A largely helical protein surface poses a mixed chemical problem. Here, charged and polar side chains lie among aromatic and aliphatic ones, and a binder must cover the nonpolar patches while replacing the water it strips from the polar groups. The target is an ANTAR domain-containing protein from Streptomyces, and the binder is an antibody Fv. All structures and binding effects described here are computational predictions, not measurements.

Target sequence: MRYAPAHQVTPPHEEQRLLRTALSAGDAALLEEVVELRARNEQLGQALASRAEIDQARGMLMALAPCSSDRAWELLVDVSQHCNIKLRDVAAALVATTEDQMLPQPIGRELRQALRHFQATGRG

Starting design: VH: QVQLQQSGPELVRPGASVKMSCKASGYSDDEFFFHWVKQRPGQALEWIGMIDDEYGFTTLNQKFRGKATLNVDKSSNTAYMQLSSLTSEDSAVYYCARYENGIFYWGQGTTLTVSS VL: DIQMTQSPASLSASVGETVTITCRASENIRKYLTWYQQKQGKSPQLLVYNANKLAEGVPSRFSGSGSGTQFSLKINSLQPEDFGGYFCQHSNVLPLTFGGGTKLEVK

Co-folded model of the target and the binder:
């Protein structure tokens, strides 16, 4: 409810409530902005956490191939695109192998193929 | 389902820079790659590079290092490519493409004409 | 970089004929080859992906075959709308590269 109609007859306590509601409408706009900003902040935090896990996966590939950081990134991209699995999920699966988790077959198959191509071209 | 709308044609002088855009709409996912491709008449298409919209990682074709700069604005779901130090060799149609489910979805292209 | 050699560069054929276009990769690209049709002034249109999978809405007269380094696009019983440009693209590793294209013209 936006506004108190000019010709409305209102008891004194209800009029005070409507005025508080109008002030709350202004506060509601500010609160909506705060809620949106907090949601954006949380999304950025989640993106940072996912990026950290992707960087962990890159570090693992740099050591295991071995290869450069740029090349490790390209390997993750190749696997993600060929498997149609999001980059963060490929990275998470790779990192999970440090906790004795099995690498899912589509990811493992594509990673082995990508590594073989990389070694055949002498980049390794 | 995914639709890519690219900015309009550009006519520029040699030595200038140009920035073109590619706005994605339709199905929205929080991770995907924007690719950029150059097409000159009578020549094979050339992959310029890619950028992810979530993490800001870019990969450029070695041939375009120093020529192309890729950026993305996630809030508007728009990828940008800037081309610098333009020459007549840069006259081409430039496509953006989005990779999803094993398939590239292409924008309509932006024509760049570099004329002295 | 993987070089994609496409042949022929130009092809003349009549409506009703069957034509074949080939792409050869300089290295093994497994099945990661895509065929596009491109009409003049238009963006590429997907025909076949992963070497032999027909894209949704593409007529069954189109087919792709091959793996490794040799790939073909076959168009059976050409229709008037099939004349135009065709090219291949690999996506095995970065950078992505494209065949030089084939211009299919009416005889």
């Amino acid at each position: 409810m936006r506004y108190a109609p000019a010709h409305q007859v209102t008891p004194p306590h209800e009029e005070q409530r409507l005025l508080r509601t109008a002030l709350s409408a202004g506060d509601a706009a500010l609160l909506e902005e705060v809620v949106e900003l907090r949601a954006r902040n949380e999304q950025l935090g989640q993106a940072l956490a996912s990026r950290a896990e992707i960087d962990q996966a890159r570090g693992m590939l740099m050591a295991l191939a071995p290869c450069s950081s740029d090349r490790a990134w390209e390997l993750l991209v190749d696997v993600s695109q060929h498997c149609n699995i999001k980059l963060r999920d490929v990275a998470a699966a790779l990192v999970a192998t440090t906790e004795d988790q099995m690498l899912p077959q589509p990811i493992g198959r594509e990673l082995r193929q990508a590594l073989r191509h990389f070694q055949a071209t002498g980049r390794g | 389902q995914v639709q890519l709308q690219q900015s309009g044609p550009e006519l520029v002088r040699p030595g200038a820079s140009v920035k073109m855009s590619c706005k994605a709409s339709g199905y929205s996912d929080d991770e995907f790659f924007f690719h950029w491709v150059k097409q000159r008449p009578g020549q094979a298409l050339e992959w310029i590079g890619m950028i992810d919209d979530e993490y800001g990682f870019t990969t450029l074709n070695q041939k375009f290092r120093g020529k192309a700069t890729l950026n993305v604005d996630k809030s508007s779901n728009t990828a940008y490519m800037q081309l610098s130090s333009l020459t007549s060799e840069d006259s081409a149609v430039y496509y953006c493409a989005r990779y999803e489910n094993g398939i590239f979805y292409w924008g309509q292209g932006t024509t760049l004409t570099v004329s002295s | 970089d993987i070089q994609m050699t496409q042949s022929p560069a130009s092809l003349s054929a009549s409506v009703g004929e069957t034509v074949t276009i080939t792409c050869r990769a300089s290295e093994n690209i497994r099945k990661y080859l895509t065929w596009y049709q491109q009409k003049q002034g238009k963006s590429p249109q997907l025909l076949v992906y992963n070497a032999n999978k027909l894209a949704e809405g593409v007529p069954s007269r189109f087919s792709g075959s091959g793996s490794g380094t040799q790939f073909s696009l076959k168009i059976n019983s050409l229709q008037p709308e099939d004349f135009g440009g065709y090219f291949c693209q690999h996506s095995n590793v970065l950078p992505l590269t494209f065949g030089g294209g084939t211009k299919l013209e009416v005889k």

Binder residues carry the prefix HC or LC, for heavy or light chain, and unprefixed residues belong to the target. Numbering runs sequentially along each chain and follows no antibody convention. Each candidate is built on and compared with the template, the best design so far.

In the starting model, acidic residues of HC CDR1 face K86 and R88, while aromatic residues of HC CDR2 lie against the helical stretch from A47 to I54 and against W73. HC CDR3 meets Q81 and N84, and the light chain reaches E74, H82, E110, Q113 and H117.

The predicted affinity conferred by HC N101L with LC N92R falls far below that of the template. HC N101 hydrogen-bonds to N84 through both side chain and backbone, and LC N92 makes a backbone hydrogen bond to H82. Leucine has no polar side-chain group to offer, and arginine adds length and charge, but the candidate yields no reliable bound structure in which to separate these effects.

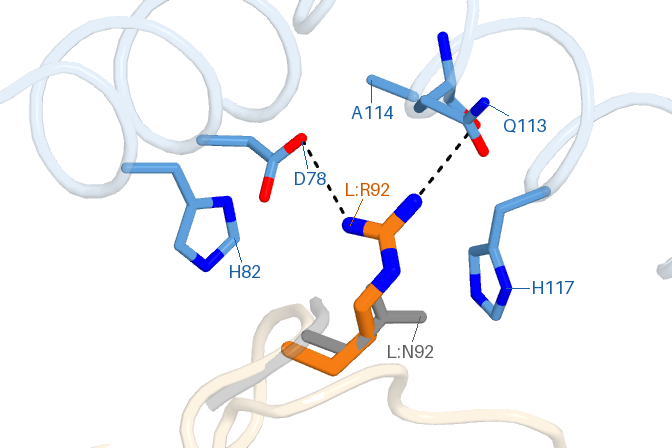
LC N92R is shown near D78, H82, Q113, A114 and H117, with the old side chain gray, the new one orange and target residues blue. Only one of the repeated predictions is pictured each time, with dashes for its possible hydrogen bonds; the discussion ignores those that don't recur across predictions.

In silico, HC Y99F with LC R30G should sharply lower affinity for the target. HC Y99 rests on Q81 and hydrogen-bonds to its backbone, while LC R30 pairs with E110 and touches Q113. The mutations remove a hydroxyl and an entire basic side chain. Either loss could matter, and the model settles on no clear binding mode.

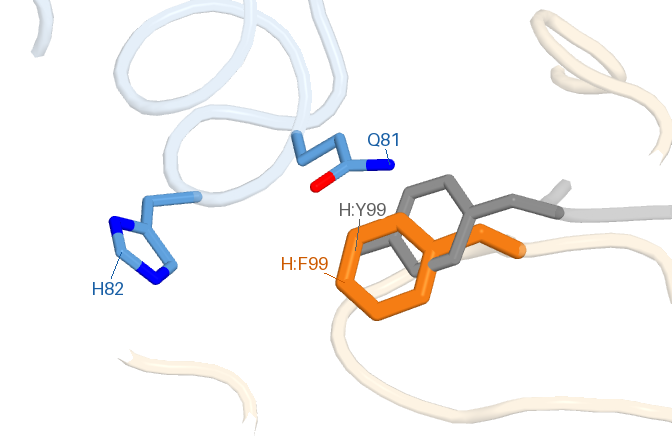
HC Y99F is shown beside Q81 and H82.

Grafting HC E54D and HC Y99D onto the template greatly loosens its predicted grip. HC E54 only grazes A47, so the more drastic change appears to be the exchange of the ring against Q81 for a short carboxylate. That remains an inference, since the mutations arrive together and the complex is too uncertain to inspect.

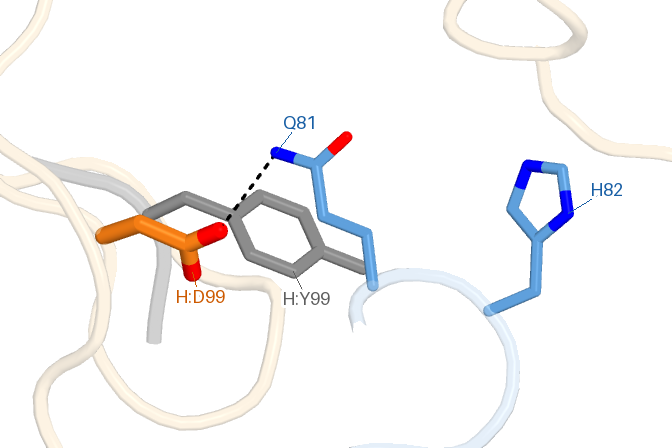
HC Y99D is shown with Q81 and H82.

HC Y55W, evaluated next, is predicted to help binding. The tyrosine lies against A47, S50, R51 and I54. Tryptophan keeps the contacts with S50, R51 and I54, adds a hydrogen bond to S50, and reaches W73 and R88. Its larger ring system probably suits this spot because it bridges separate segments of the target. HC E54 also gains a salt bridge to R88, although HC F33 and HC H35 lose touch with Q81. This candidate becomes the template.

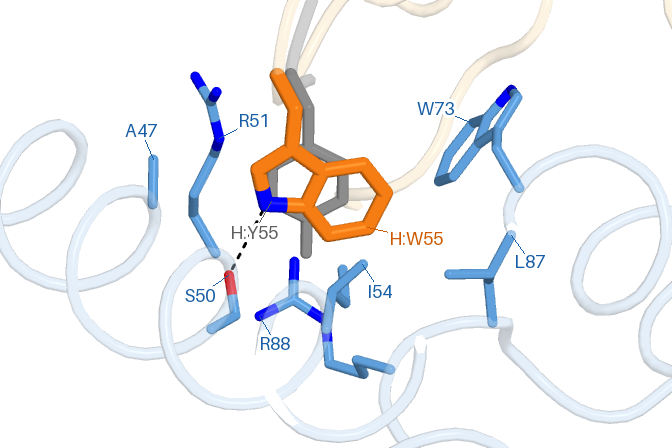
HC Y55W is shown among A47, S50, R51, I54, W73, L87 and R88.

The computed affinity conferred by HC E31M trails that of the template by a wide margin. The glutamate packs against K86 and L87, hydrogen-bonds to the backbone of L87 and R88, and forms a salt bridge with R88. Methionine finds no lasting contact, and the neighboring HC D30 loses its salt bridge to R88 as well. The site appears to need a carboxylate, which can satisfy backbone amides and a positive charge at once.

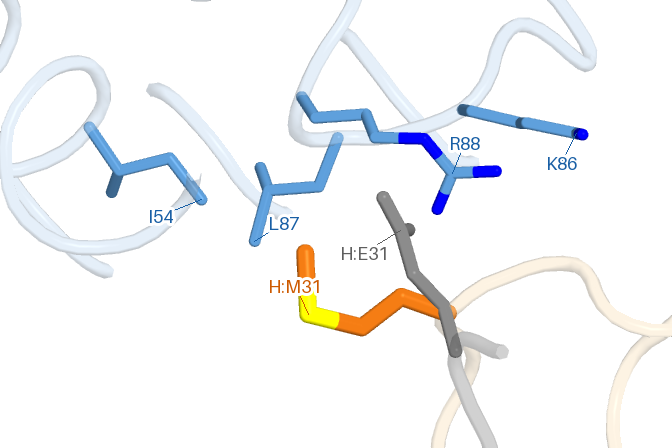
HC E31M is shown near I54, K86, L87 and R88.

In silico, HC E31L with HC Y99D should weaken binding severely. The leucine touches W73 and L87 but cannot reproduce the polar bonds of glutamate, and the aspartate replaces packing on Q81 with a hydrogen bond. The binder shifts on the target, losing the bond from HC W55 to S50 and the salt bridge from HC E54 to R88. The outcome fits a need for the acid at HC 31, though HC Y99D may contribute.

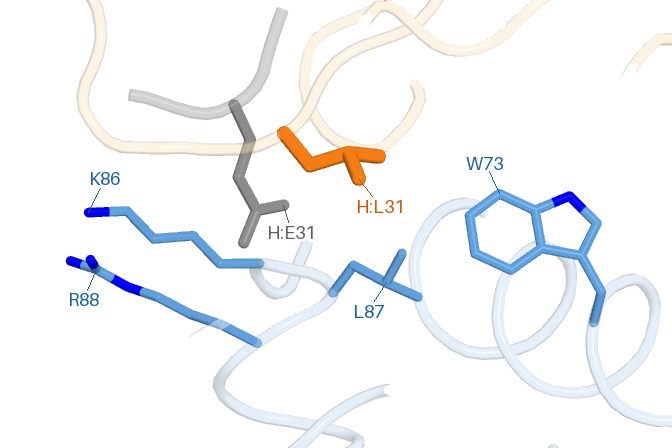
HC E31L is shown with W73, K86, L87 and R88.

Introducing HC F57W and LC Y32H is expected to loosen the template's grip considerably. HC F57 lies against R51 and W73, while LC Y32 packs against H82 and hydrogen-bonds to E110. A larger ring might crowd the first site and a shorter one might fail to span the second, but no dependable complex emerges to test either idea.

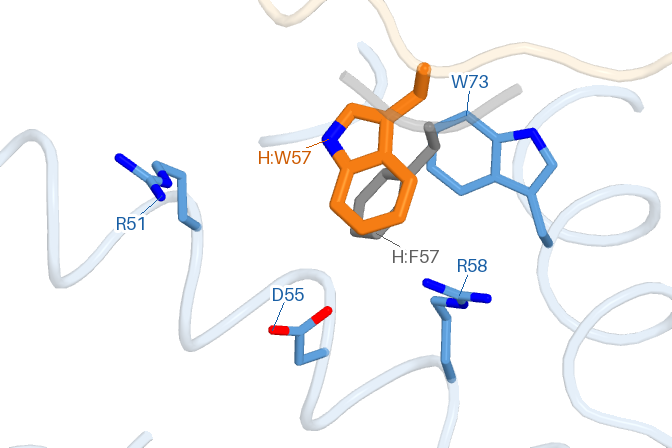
HC F57W is shown near R51, D55, R58 and W73.

Evaluated alone, LC Y32N is predicted to hurt binding badly. The model again cannot place the binder with confidence, and this time a single mutation is responsible. Tyrosine probably fits because its ring covers H82 while holding a hydroxyl within reach of E110. Asparagine, like histidine, can form hydrogen bonds but lacks that reach.

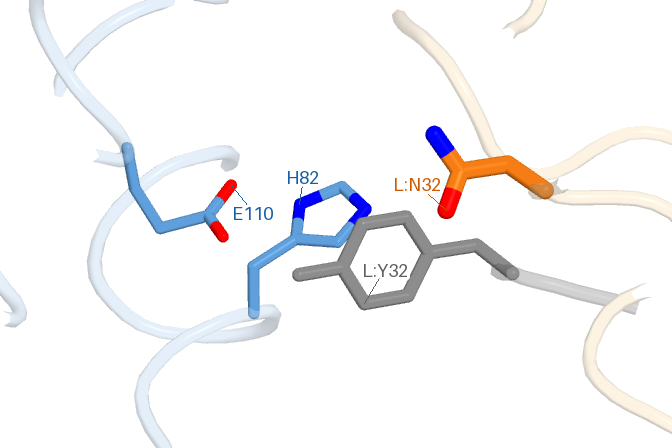
LC Y32N is shown with H82 and E110.

The modelled affinity conferred by HC W55Y with LC V93T trails that of the template. The restored tyrosine lies along the A47 helix and makes a backbone hydrogen bond to R51, but gives up W73, R88 and the bond to S50. Threonine only brushes D78 and H117, whereas valine packs against H117. The result agrees with the earlier preference for tryptophan, although the threonine may share the cost.

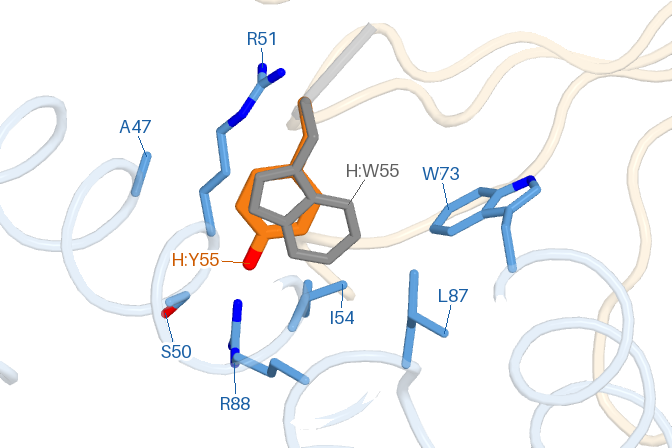
HC W55Y is shown among A47, S50, R51, I54, W73, L87 and R88.

In silico, HC E54Y with HC W55N should lower affinity substantially. The new tyrosine touches Q46, S50 and R88 but forfeits the salt bridge to R88, and asparagine retains only R51 from the broad footprint of tryptophan. HC E31 also loses its bonds to the backbone of L87 and R88. A ring at HC 54 apparently cannot make up for these combined losses.

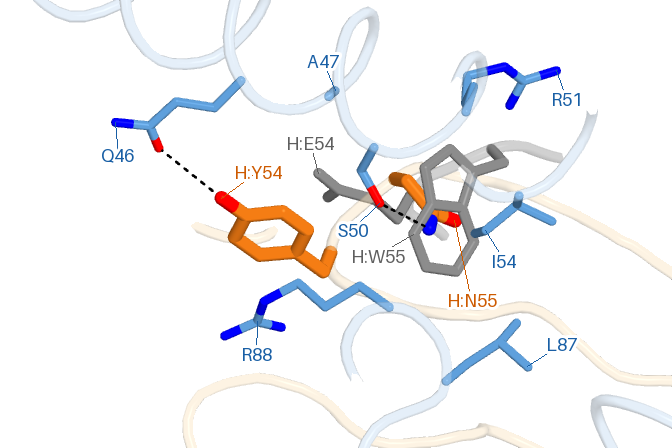
HC W55N and HC E54Y are shown near Q46, A47, S50, R51, I54, L87 and R88.

Grafting HC F57Y onto the template leaves its predicted grip essentially unchanged. The ring still lies against R51 and W73, and the residue now hydrogen-bonds to R51 and D55. Such bonds may do little more than repay the cost of removing water from the groups involved. The template keeps phenylalanine.

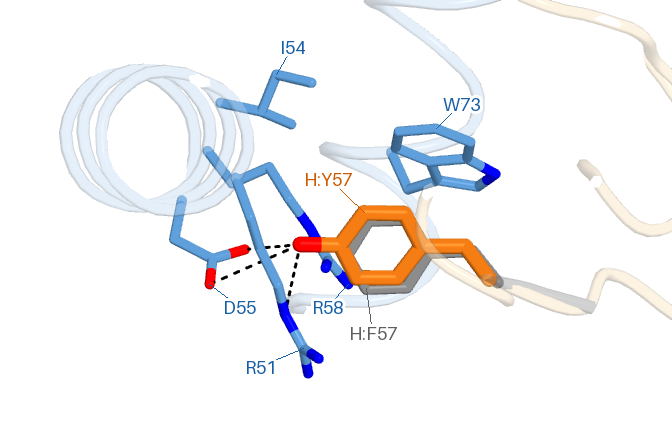
HC F57Y is shown with R51, I54, D55, R58 and W73.

The pair HC Y99L and LC N92L is predicted to help binding. In this template HC Y99 merely packs against Q81. Leucine preserves that packing and adds a backbone hydrogen bond, while the backbones of HC N101 and HC G102 also engage Q81, and HC N101 gives up a bond to N84. LC L92 keeps the backbone bond to H82 and adds packing against H117. A smaller side chain may let HC CDR3 settle around Q81, and the other leucine may supply useful nonpolar contact, but their shares cannot be separated. Both are carried into the new template.

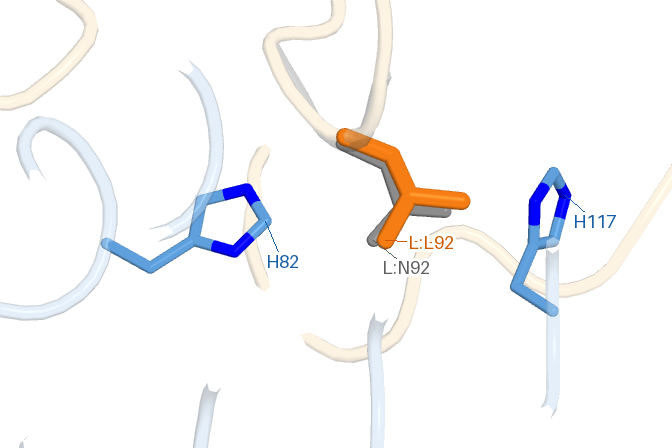
LC N92L is shown beside H82 and H117.

The expected affinity conferred by HC W55Y with HC G102M lies well below that of the template. Tyrosine again loses W73, R88 and the bond to S50. Methionine packs against Q81 and H82, but the backbone bonds from HC L99, HC N101 and HC 102 to Q81 disappear. Glycine may permit a close approach that a side chain obstructs, although the loss of tryptophan confounds the comparison.

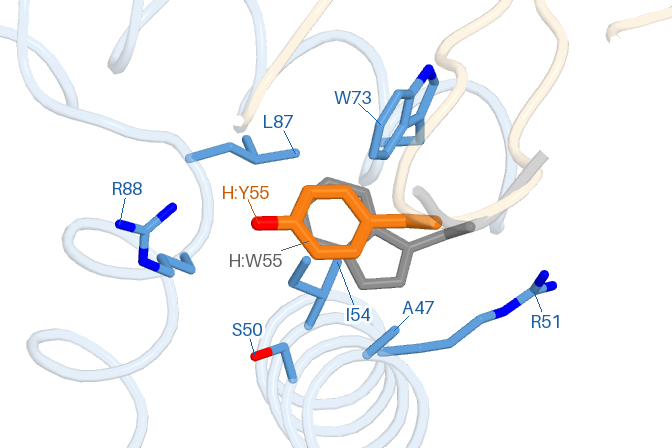
HC W55Y is shown with A47, S50, R51, I54, W73, L87 and R88.

In silico, HC F57M should not appreciably alter affinity. Phenylalanine touches R51, I54 and W73 in the current template, whereas methionine touches only W73. Taken with the tyrosine result, this suggests that covering W73 is sufficient here and that an aromatic ring is optional. The template stays as it is.

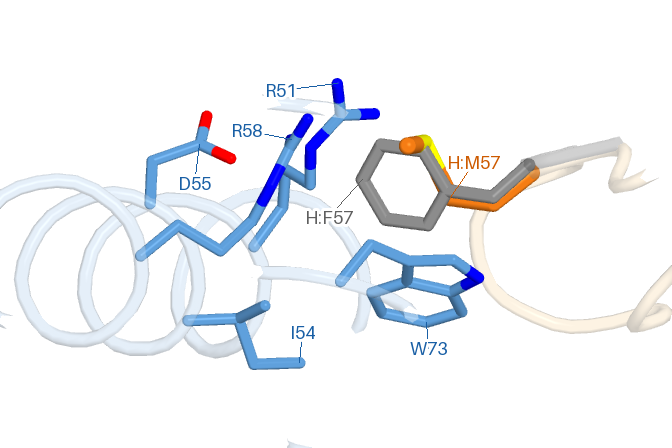
HC F57M is shown near R51, I54, D55, R58 and W73.

Placing HC D30N and HC W55Y on the template markedly loosens its modelled grip. The aspartate forms salt bridges with K86 and R88, whereas the similarly sized but neutral asparagine scarcely meets R88. Tyrosine contacts only S50, R51 and I54, and the backbone bonds from HC L99 and HC N101 to Q81 are lost. Charge at HC 30 plausibly matters, but its effect is not isolated.

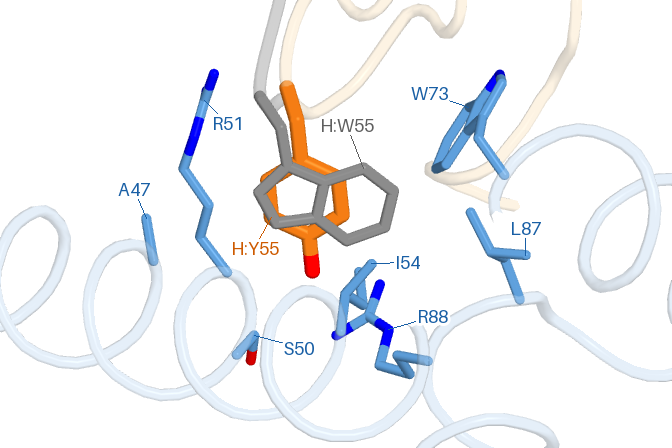
HC W55Y is shown alongside A47, S50, R51, I54, W73, L87 and R88.

On evaluation, HC F32E is predicted to hurt binding severely. The phenylalanine has no persistent contact with the target, and glutamate only skims K86, so direct contacts do not explain the result. Nearby, HC D30 loses its salt bridge to K86 while HC D29 gains one, and HC E31 stops packing against L87. The ring may support the loop from within, positioning the acids that face the target.

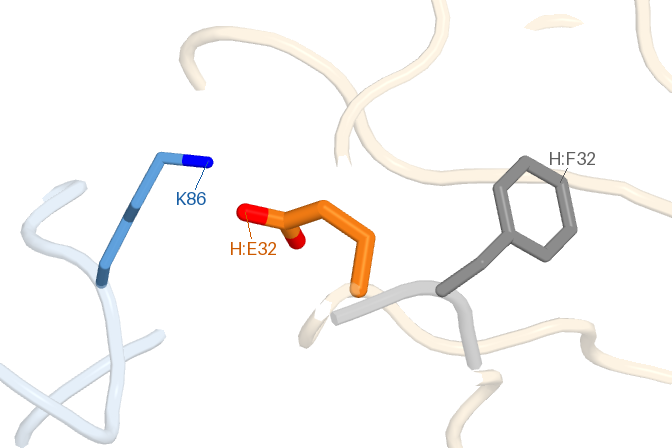
HC F32E is shown near K86.

The predicted affinity conferred by HC F32E with LC S91L also falls far short of the template's. Neither residue at HC 32 holds a contact with the target, and LC 91 keeps its backbone bond to H82. The links from HC D30 to K86 and from the HC L99 backbone to Q81 are lost. Since HC F32E alone produces a large predicted loss, this candidate says little about leucine at LC 91.

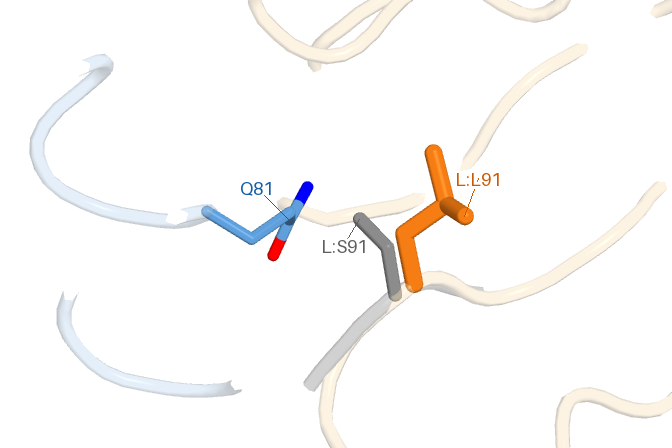
LC S91L is shown near Q81.

The best design overall carries HC Y55W, HC Y99L and LC N92L. It is predicted to bind far better than the starting design, and its interface is modelled with confidence.

Final design: VH: QVQLQQSGPELVRPGASVKMSCKASGYSDDEFFFHWVKQRPGQALEWIGMIDDEWGFTTLNQKFRGKATLNVDKSSNTAYMQLSSLTSEDSAVYYCARLENGIFYWGQGTTLTVSS VL: DIQMTQSPASLSASVGETVTITCRASENIRKYLTWYQQKQGKSPQLLVYNANKLAEGVPSRFSGSGSGTQFSLKINSLQPEDFGGYFCQHSLVLPLTFGGGTKLEVK

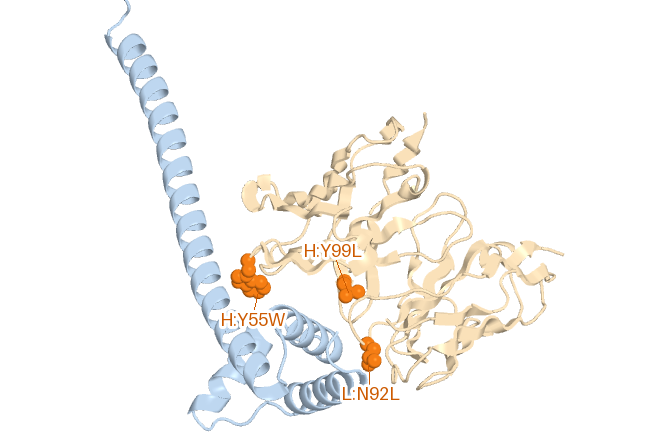
The whole final complex is shown with the target pale blue, the binder pale orange and the side chains that differ from the start as orange spheres.

For this target, the predictions favor a tryptophan at HC 55 that spans the A47 helix, W73 and R88, and a glutamate at HC 31 that meets both the charge of R88 and the adjacent backbone. They favor tyrosine at LC 32 between H82 and E110, and phenylalanine at HC 32, probably as structural support. Leucines at HC 99 and LC 92 are favored as a pair, with the HC CDR3 backbone bonded to Q81 and nonpolar contact at H117. HC 57 is more permissive, accepting phenylalanine, tyrosine or methionine against W73.

On weaker evidence from paired mutations, the predictions also favor keeping the charges of HC D30 and LC R30 and the compactness of HC G102. They disfavor smaller residues at HC 55, nonpolar replacements at HC 31, short polar side chains at LC 32 and an acid at HC 32, even with the basic K86 close by.